Mutating a minibinder against an Aquimarina algiphila SRPBCC family protein

The starting design is a 64-residue minibinder with three helices, and it has no well-defined placement on its target, an SRPBCC family protein from Aquimarina algiphila. All structures and effects on binding here are computed, not measured.

Target sequence: MISIKQTFYLDHNIKDVYEFVNDPVNEVSWVSSVKKVEQMVDDQLRLQYDFLGRKETFVMQISTEAFHLRNYKSVEGAFPMKGQQSFESIKNGKATKFDWYFEMDPGKYFGLIPLMIIKKATEKVMKKDGTNLNKLISQSMMSV

Starting design: MESAREELRRQLREIENMDEETMDRELRKVIIGYIEELARYPGNEEAEDALRIMIIIYRELFED

Predicted structure:
């Protein structure tokens, strides 16, 4: 099992960050491993995922506490994965502390590739995604 | 005793954050292993696919 937790400090209020992250339309833009998203019933998303060169379809169950927490958990897919995204207002409401927790249990999915290498590659991908989030939220606001 | 346990936890966290030189070495060992597998068993599609994935991982880690 691989688990990763990363923290990002975003120059946007918590409402803007939460609404951007929680909107399925935006997931393709900021989560680089997600290539297509379909909204399903019962707060489920069908994701076409390109995970380190492997293409897989996952169905994720979403649950939220508005402006505080967004959880996602696989209910279908090649292996169990889940994540938690936490939002905390900072700098008197002018910025957001964004915590991103991710875990997966790939078993033998990656064959002979050491899980430590998979973890480090995943960490780098997630760091890039979260780092881009600040810019992407700013760009979405400029379209007005 | 308690400080020894604290030090072990700290060392494990440092190991989990493997530096780029160590990662480069370990990744190259895995890639070479797949190349050797293909030399012994040409046409092994599972080994070819694994090598393809390892190249993508290597590029993600070291070729931005």
């Amino acid at each position: 099992m691989i688990s990763i937790k990363q923290t990002f400090y975003l120059d946007h209020n918590i409402k803007d960050v939460y609404e951007f992250v929680n909107d399925p339309v935006n997931e393709v833009s900021w989560v680089s491993s997600v290539k297509k998203v379909e909204q399903m019933v019962d707060d489920q998303l069908r994701l076409q995922y390109d995970f380190l060169g492997r293409k897989e379809t996952f169905v994720m169950q979403i649950s939220t506490e508005a402006f505080h927490l967004r959880n996602y958990k696989s209910v279908e897919g090649a292996f169990p994965m889940k994540g938690q995204q936490s939002f905390e207002s900072i700098k008197n409401g002018k910025a957001t502390k964004f915590d991103w927790y991710f875990e997966m249990d790939p078993g033998k999915y990656f064959g002979l590739i050491p899980l430590m290498i998979i973890k480090k590659a995943t960490e780098k991908v997630m760091k890039k995604d979260g780092t881009n989030l600040n810019k992407l939220i700013s760009q979405s606001m400029m379209s007005v | 005793m308690e400080s020894a346990r604290e030090e072990l936890r700290r060392q494990l966290r440092e190991i989990e954050n493997m530096d780029e030189e160590t990662m480069d070495r370990e990744l190259r060992k895995v890639i070479i292993g797949y190349i050797e597998e293909l030399a012994r068993y040409p046409g092994n599609e599972e080994a070819e696919d694994a090598l393809r994935i390892m190249i993508i991982i290597y590029r993600e880690l070291f070729e931005d």

Each mutant is made from the running best, initially the starting design. Mutations are always in the binder.

The first mutant carries R9K, which keeps a positive charge at a helix 1 position with no assignable contacts. Applied to the running best, R9K is predicted to be binding-neutral. The placement stays uncertain, and the mutation is not kept.

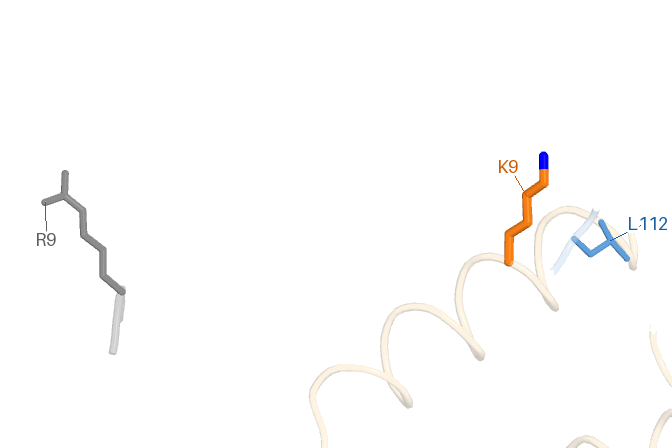
R9K with target L112, the old binder laid onto the new pose, showing the old side chain in gray, the new in orange and the target in blue. Each close-up shows one of several predicted models, with close polar atoms joined by dashes; the text follows the consensus of the predictions, so the two can differ.

F62R trades an aromatic ring in helix 3, also without a known partner, for a charged side chain. Against the target, the F62R form is expected to perform on a par with the running best. It finds no clear seat either and is set aside.

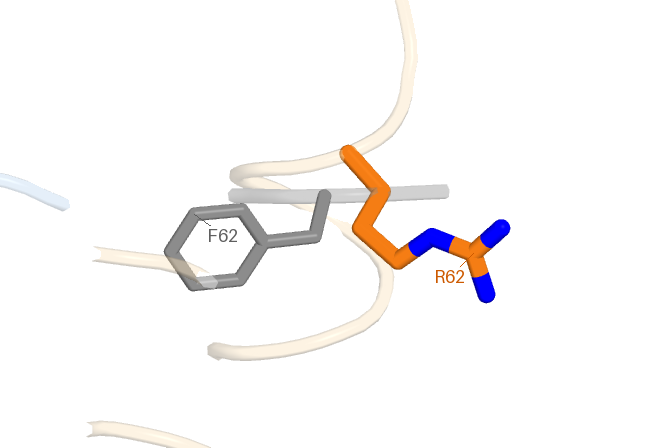
F62R, with no target residue near enough to draw.

E20K and M23R add positive charge to helix 2, while I53A and L61Q take hydrophobic surface from helix 3. Predicted affinity following these mutations, with the running best as reference, decreases. Losing nonpolar side chains may weaken the helical bundle or a potential binding face, but there are no reliable contacts to check this against.

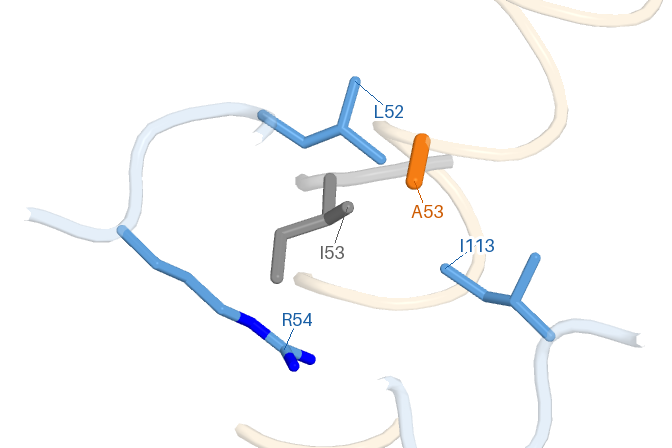
I53A with target L52, R54 and I113.

E16P, E20M, E26D and E60L replace glutamates in all three helices, none with a defined partner. After these mutations, the computed affinity is about the same. The binder's position remains unresolved, and the starting design stays.

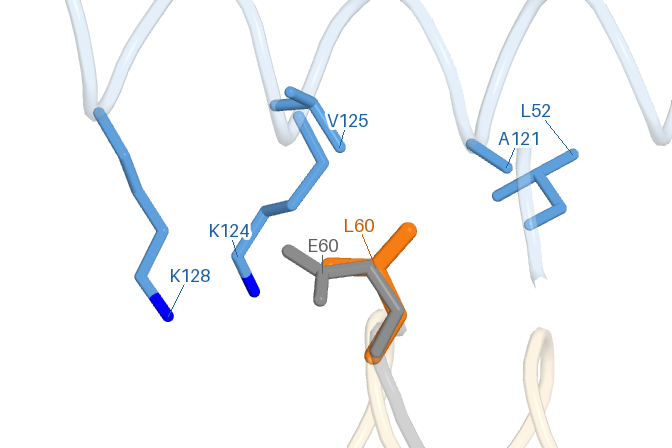
E60L with target L52, A121, K124, V125 and K128.

E26Q, L27F and V30P all fall in helix 2. Applied to the still unplaced running best, they are predicted to disfavor binding. No dependable pose emerges. Proline cannot donate a backbone hydrogen bond, so a disrupted helix is one plausible cause.

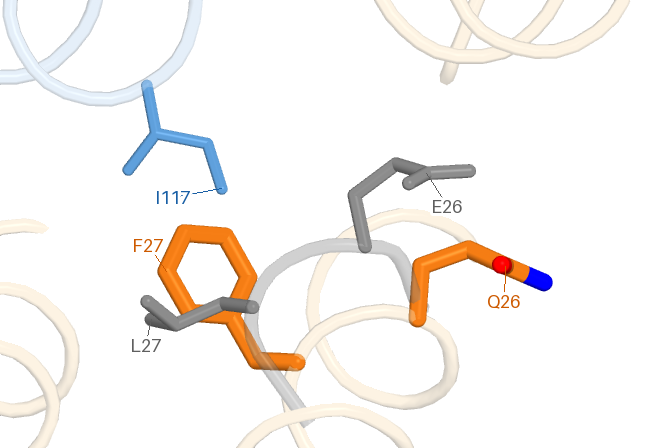
L27F and E26Q with target I117.

M54L swaps a flexible methionine in helix 3, with no established contact, for a branched leucine. In the prediction, the M54L form performs far better than the running best, and replaces it. The binder now takes a defined pose, with its L54 against target I113. Helix 1 lies along the target's hydrophobic stretch from L112 to I117, and helix 3 reaches target L52, A121 and V125. Leucine may fit beside I113 more snugly, or it may steady the bundle that presents the other contacts.

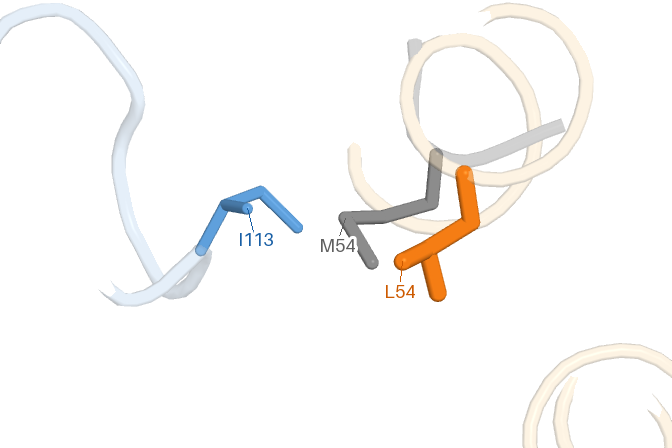
M54L with target I113.

The next mutant combines L12I, I15Y, E16D and L54V. Binder L12 rests on target L112 and P114, I15 on target I117, E16 on target P114 and M116, and L54 on target I113. Relative to the running best, modelled affinity decreases sharply. The defined pose is lost. Isoleucine and valine branch close to the backbone and suit helices less well than leucine, which may contribute.

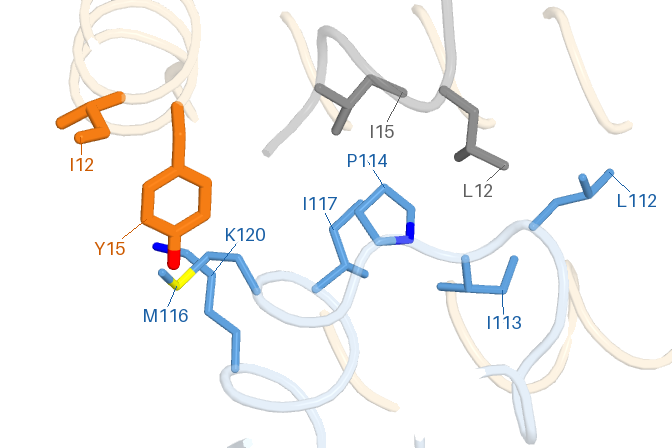
L12I and I15Y with target L112, P114 and I117, the mutant laid onto the earlier design's pose.

L12I now comes with E16V, L54W and E63Y. Binder L12, E16 and L54 meet the target between L112 and M116, while loop residue E63 only grazes target K128. After these mutations, the predicted affinity is much lower. The binder has no settled position. Tryptophan may crowd the space that leucine fills, though the helix 1 changes could equally be responsible.

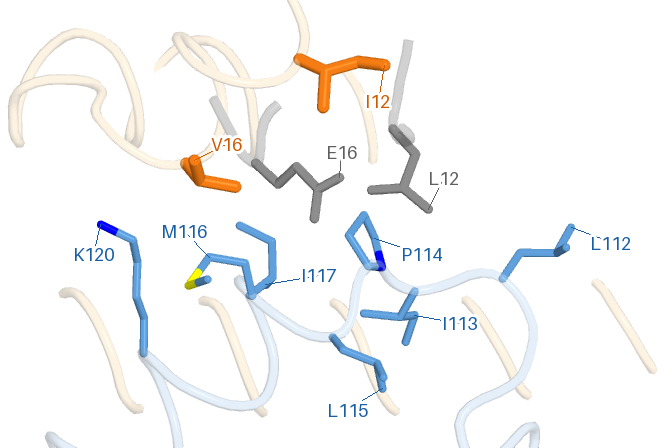
E16V and L12I with target L112 through I117 and K120.

L12V and E16K alter the residues flanking target P114. They come with E46N and D49E in helix 3, where E46 touches target L112 and D49 forms a salt bridge with target R54. Applied to the running best, the set is computed to strongly disfavor binding. The pose becomes uncertain, possibly because a shorter side chain at binder position 12 covers the hydrophobic loop poorly.

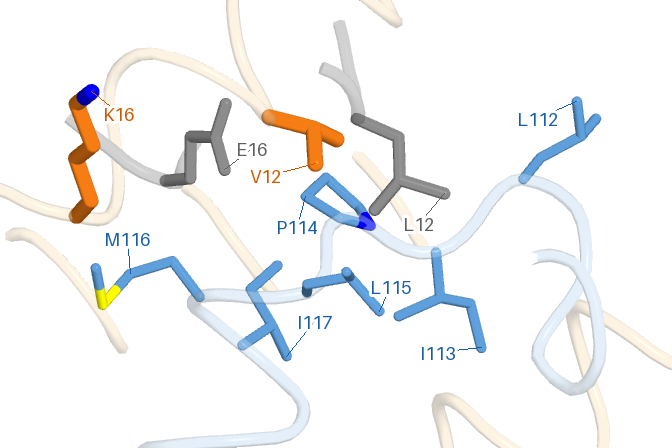
E16K and L12V with target L112 through I117.

R13Y puts an aromatic ring at a helix 1 position where arginine just brushes target P114. Against the target, the R13Y form is predicted to perform worse than the running best. Tyrosine makes the same marginal contact, so the interface does not explain the drop.

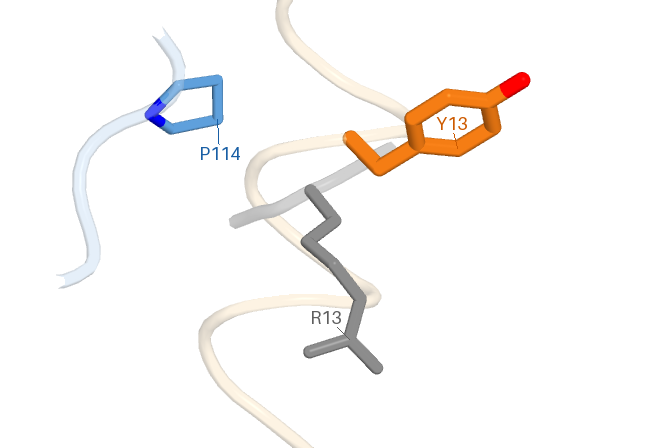
R13Y with target P114.

E16F, L54I, I57Y and L61D come together. Binder E16 and L54 border the target's hydrophobic loop, and I57 sits among target L52, I117 and A121. Binder L61 lies against target K120 and A121, with a backbone hydrogen bond to K124. Expected affinity following these mutations falls far below that of the running best. No clear pose survives. A short, charged aspartate and a larger, more polar tyrosine probably match this largely nonpolar patch poorly, although neither is tested alone.

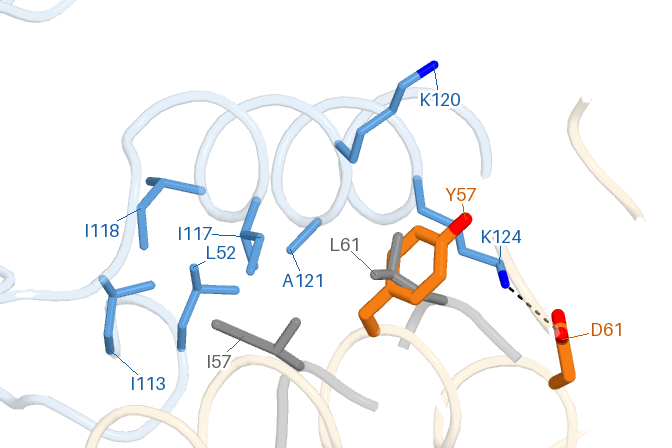
I57Y and L61D with target L52, I117, K120, A121 and K124.

E60Q removes the charge from a helix 3 glutamate that leans on target V125 and forms a salt bridge with target K128. After E60Q, the modelled affinity is lower. Glutamine keeps the V125 contact but loses the salt bridge, and binder A50 comes against target L112. In this setting the charge pair seems to be worth more than the added contact.

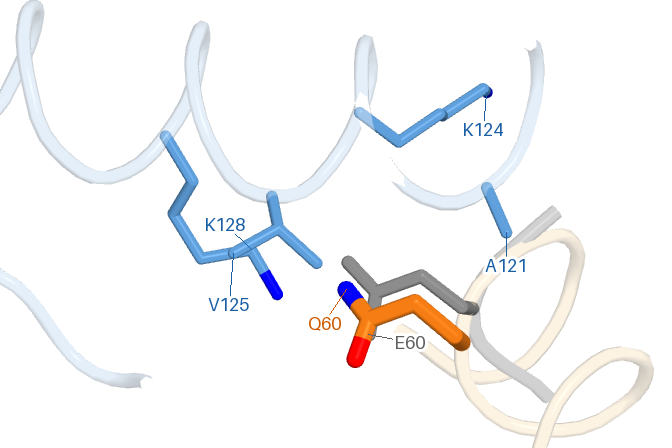
E60Q with target A121, K124, V125 and K128.

R13N, E16A and M23L are combined next. Binder R13 skims target P114, E16 meets target P114 and M116, and M23 in helix 2 lies along target K120. Applied to the running best, these mutations are predicted to disfavor binding heavily. Binder A16 contacts target M116 and I117, but L23 hardly reaches K120. Binder R5 takes over from R9 on target L112, and I15 leaves target I117. A looser hold on this target helix may account for some of the loss.

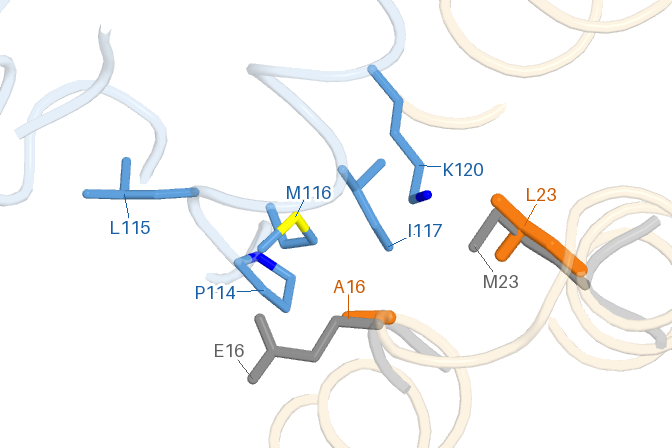
E16A and M23L with target P114, M116, I117 and K120.

E6A and E7R, at helix 1 positions with no persistent target contact, join E16A and E60Q. The old E16 touches target P114 and M116, and E60 touches target V125 and K128. This form is computed to perform better than the running best, and all four mutations carry forward.

Binder A16 sits on target P114 and I117. Binder Q60 now lies against target F51 and L52, hydrogen bonding to the L52 backbone. Binder R5 and L8 gain target L112 and I56 gains target G53, while binder I15, E46 and I53 lose their contacts with target I117, L112 and I113, respectively. Both E16A and E60Q also occur in poorer mutants, so context appears to matter. Here a small shift may give the glutamine amide a backbone partner that it lacks in the single mutant.

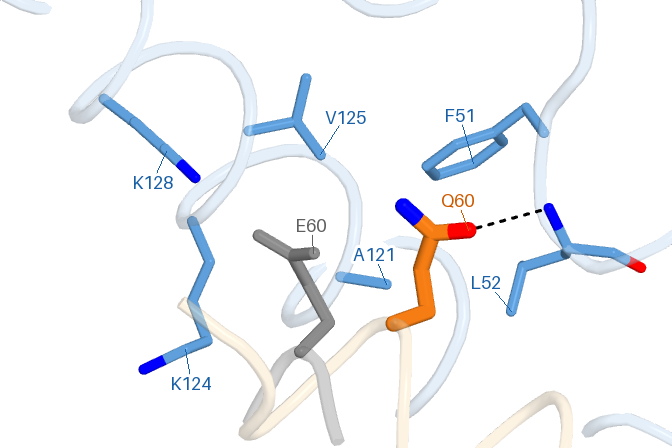
E60Q with target F51, L52, V125 and K128.

E20D shortens a helix 2 side chain that forms a salt bridge with target K124. It comes with E48R and L54A in helix 3, where neither old residue steadily touches the target in the current pose. With the running best as reference, predicted affinity increases, and all three mutations are kept. Binder D20 pairs with target K120 as well as K124, while R48 and A54 make no lasting contact. Binder I53 gains target L112, A16 leaves target P114, and L61 loses its backbone hydrogen bond to target K124. The broader charge pairing may help, but it is not isolated. Leucine is evidently dispensable at binder position 54 by now, suggesting that this position acts through the packing of the bundle.

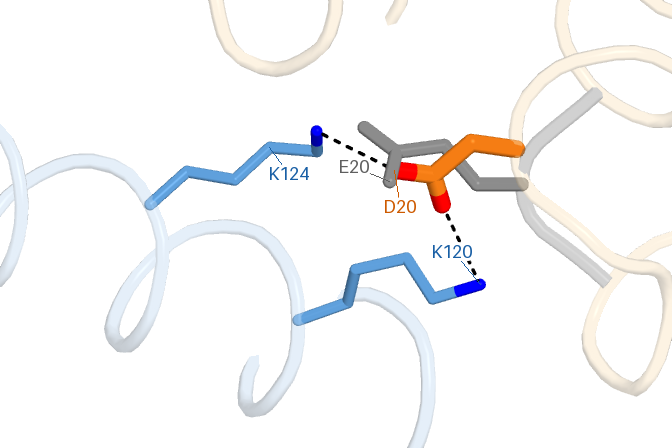
E20D with target K120 and K124.

Another mutant carries R5I, L12F, A16S and M18I. Binder R5 covers target L112, L12 covers target P114 and I117, and A16 covers target M116 and I117. Loop residue M18 makes a backbone hydrogen bond to target K120. After these mutations, the expected affinity is far lower. The binder can no longer be placed reliably. Phenylalanine may fit the leucine site badly, though several interface positions change at once.

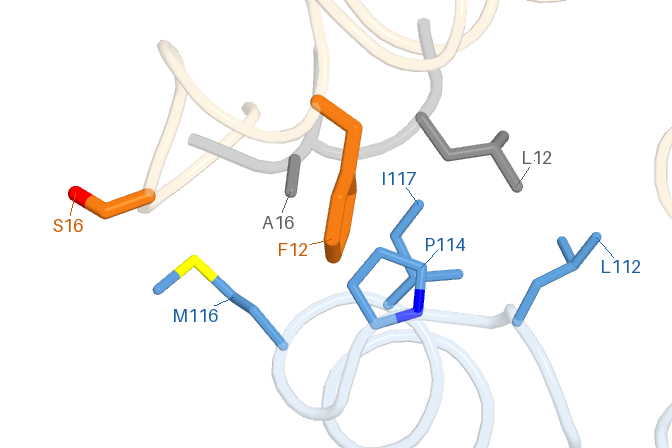
L12F and A16S with target L112, P114, M116 and I117, the mutant laid onto the earlier design's pose.

L12M and A16D change the residues around target I117, D20F replaces the partner of target K120 and K124, and D64E lengthens a terminal residue that grazes target K128. Applied to the running best, they strongly disfavor binding in the prediction. The pose shifts, and none of the new residues holds a target contact. Binder R5, L8 and R9 leave target L112. Helix 2 moves in, putting M23 and L27 on target I117 and V30 on target L112. A charge facing nonpolar residues, together with the lost salt bridges, plausibly undermines the earlier arrangement.

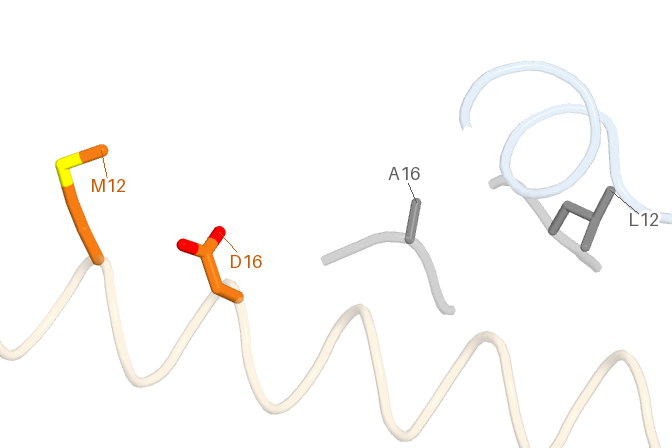
A16D and L12M, the old binder laid onto the new pose, with no target residue near enough to draw.

R5Q, R13Y and D20Q each remove a charge. Binder R5 lies on target L112, R13 brushes target P114, and D20 pairs with target K120 and K124. Against the target, this form is modelled to perform on a par with the running best, which stays. Binder Q5 keeps L112, Y13 settles onto P114, and Q20 only skims K120. Binder A16 and E63 gain backbone hydrogen bonds to target K120 and K124, respectively, while L61 slips off K124. Either the salt bridges contribute modestly or the new contacts make up for them.

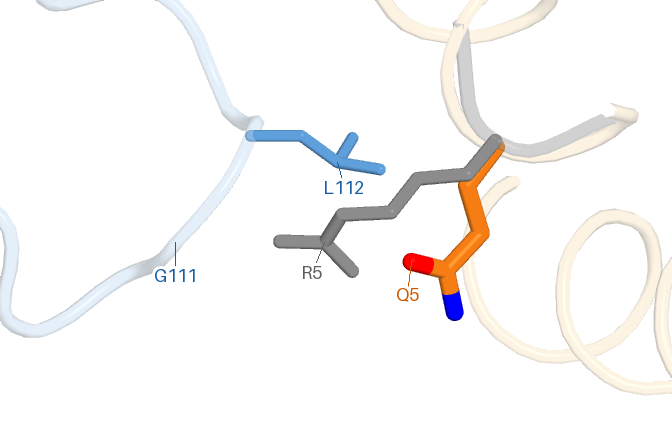
R5Q with target G111 and L112.

A16E and Q60E restore the original glutamates, and Y41E changes a loop residue with no regular target contact. Binder A16 touches target M116 and I117, and Q60 touches target F51 and L52. Computed affinity following these mutations is roughly maintained, and the running best is unchanged. Binder E16 spans target P114, M116 and I117 and hydrogen bonds to the M116 backbone. Binder E60 keeps F51 and L52 and adds target A121 but lacks the backbone hydrogen bond, and L61 leaves target K124. Neither alanine at 16 nor glutamine at 60 appears essential in this background.

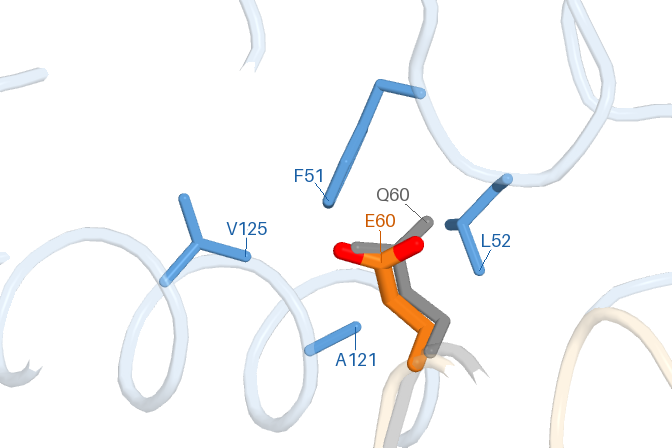
Q60E with target F51, L52, A121 and V125.

The best design overall is the one reached with E20D, E48R and L54A. It differs from the start by E6A, E7R, E16A, E20D, E48R, M54A and E60Q. It is predicted to bind far better than the starting design, with a confidently modelled interface.

Final design: MESARARLRRQLREIANMDDETMDRELRKVIIGYIEELARYPGNEEARDALRIAIIIYRQLFED

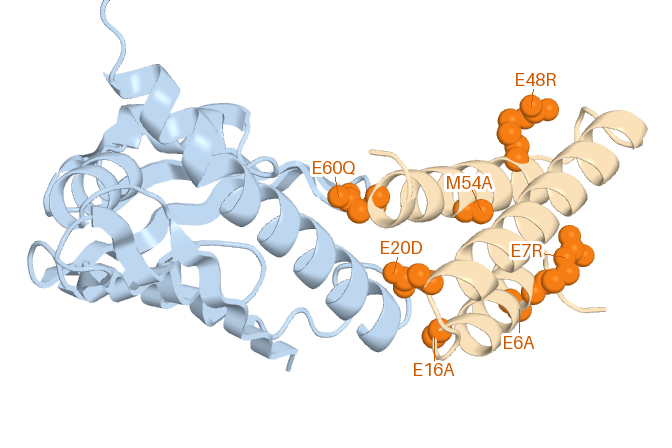
The whole final complex, with the target in pale blue, the binder in pale orange and side chains that differ from the start as orange spheres.

The predictions favor a binder that covers the target's hydrophobic stretch from L112 to I117. Binder R5, L8, R9 and I53 gather around target L112, which seems to suit side chains with a long hydrocarbon portion, even when the tip is polar. Binder L12 covers target P114 and I117, and leucine is the safest choice there: every mutant replacing it fares far worse, though always with other mutations present. Binder position 16, beside target M116 and I117, accommodates alanine or glutamate.

In helix 3, the favored side chains are aliphatic, with I56 on target L52 and G53, I57 on target I113, and L61 on target K120, A121 and K124. Position 60 meets target F51 and L52 with either glutamine or glutamate. Position 54 does well with leucine or, in the later background, alanine. Around target K120 and K124, the best design offers the backbone of M18, the long side chain of M23 and an acidic D20, although glutamine at 20 is tolerated alongside other changes.

The predictions disfavor combinations that reshape binder position 12, put aspartate at 16 or 61, strip nonpolar side chains from the helix 3 face, or place proline within helix 2. These warnings come from grouped mutations, and the same substitution can fare differently once its surroundings change.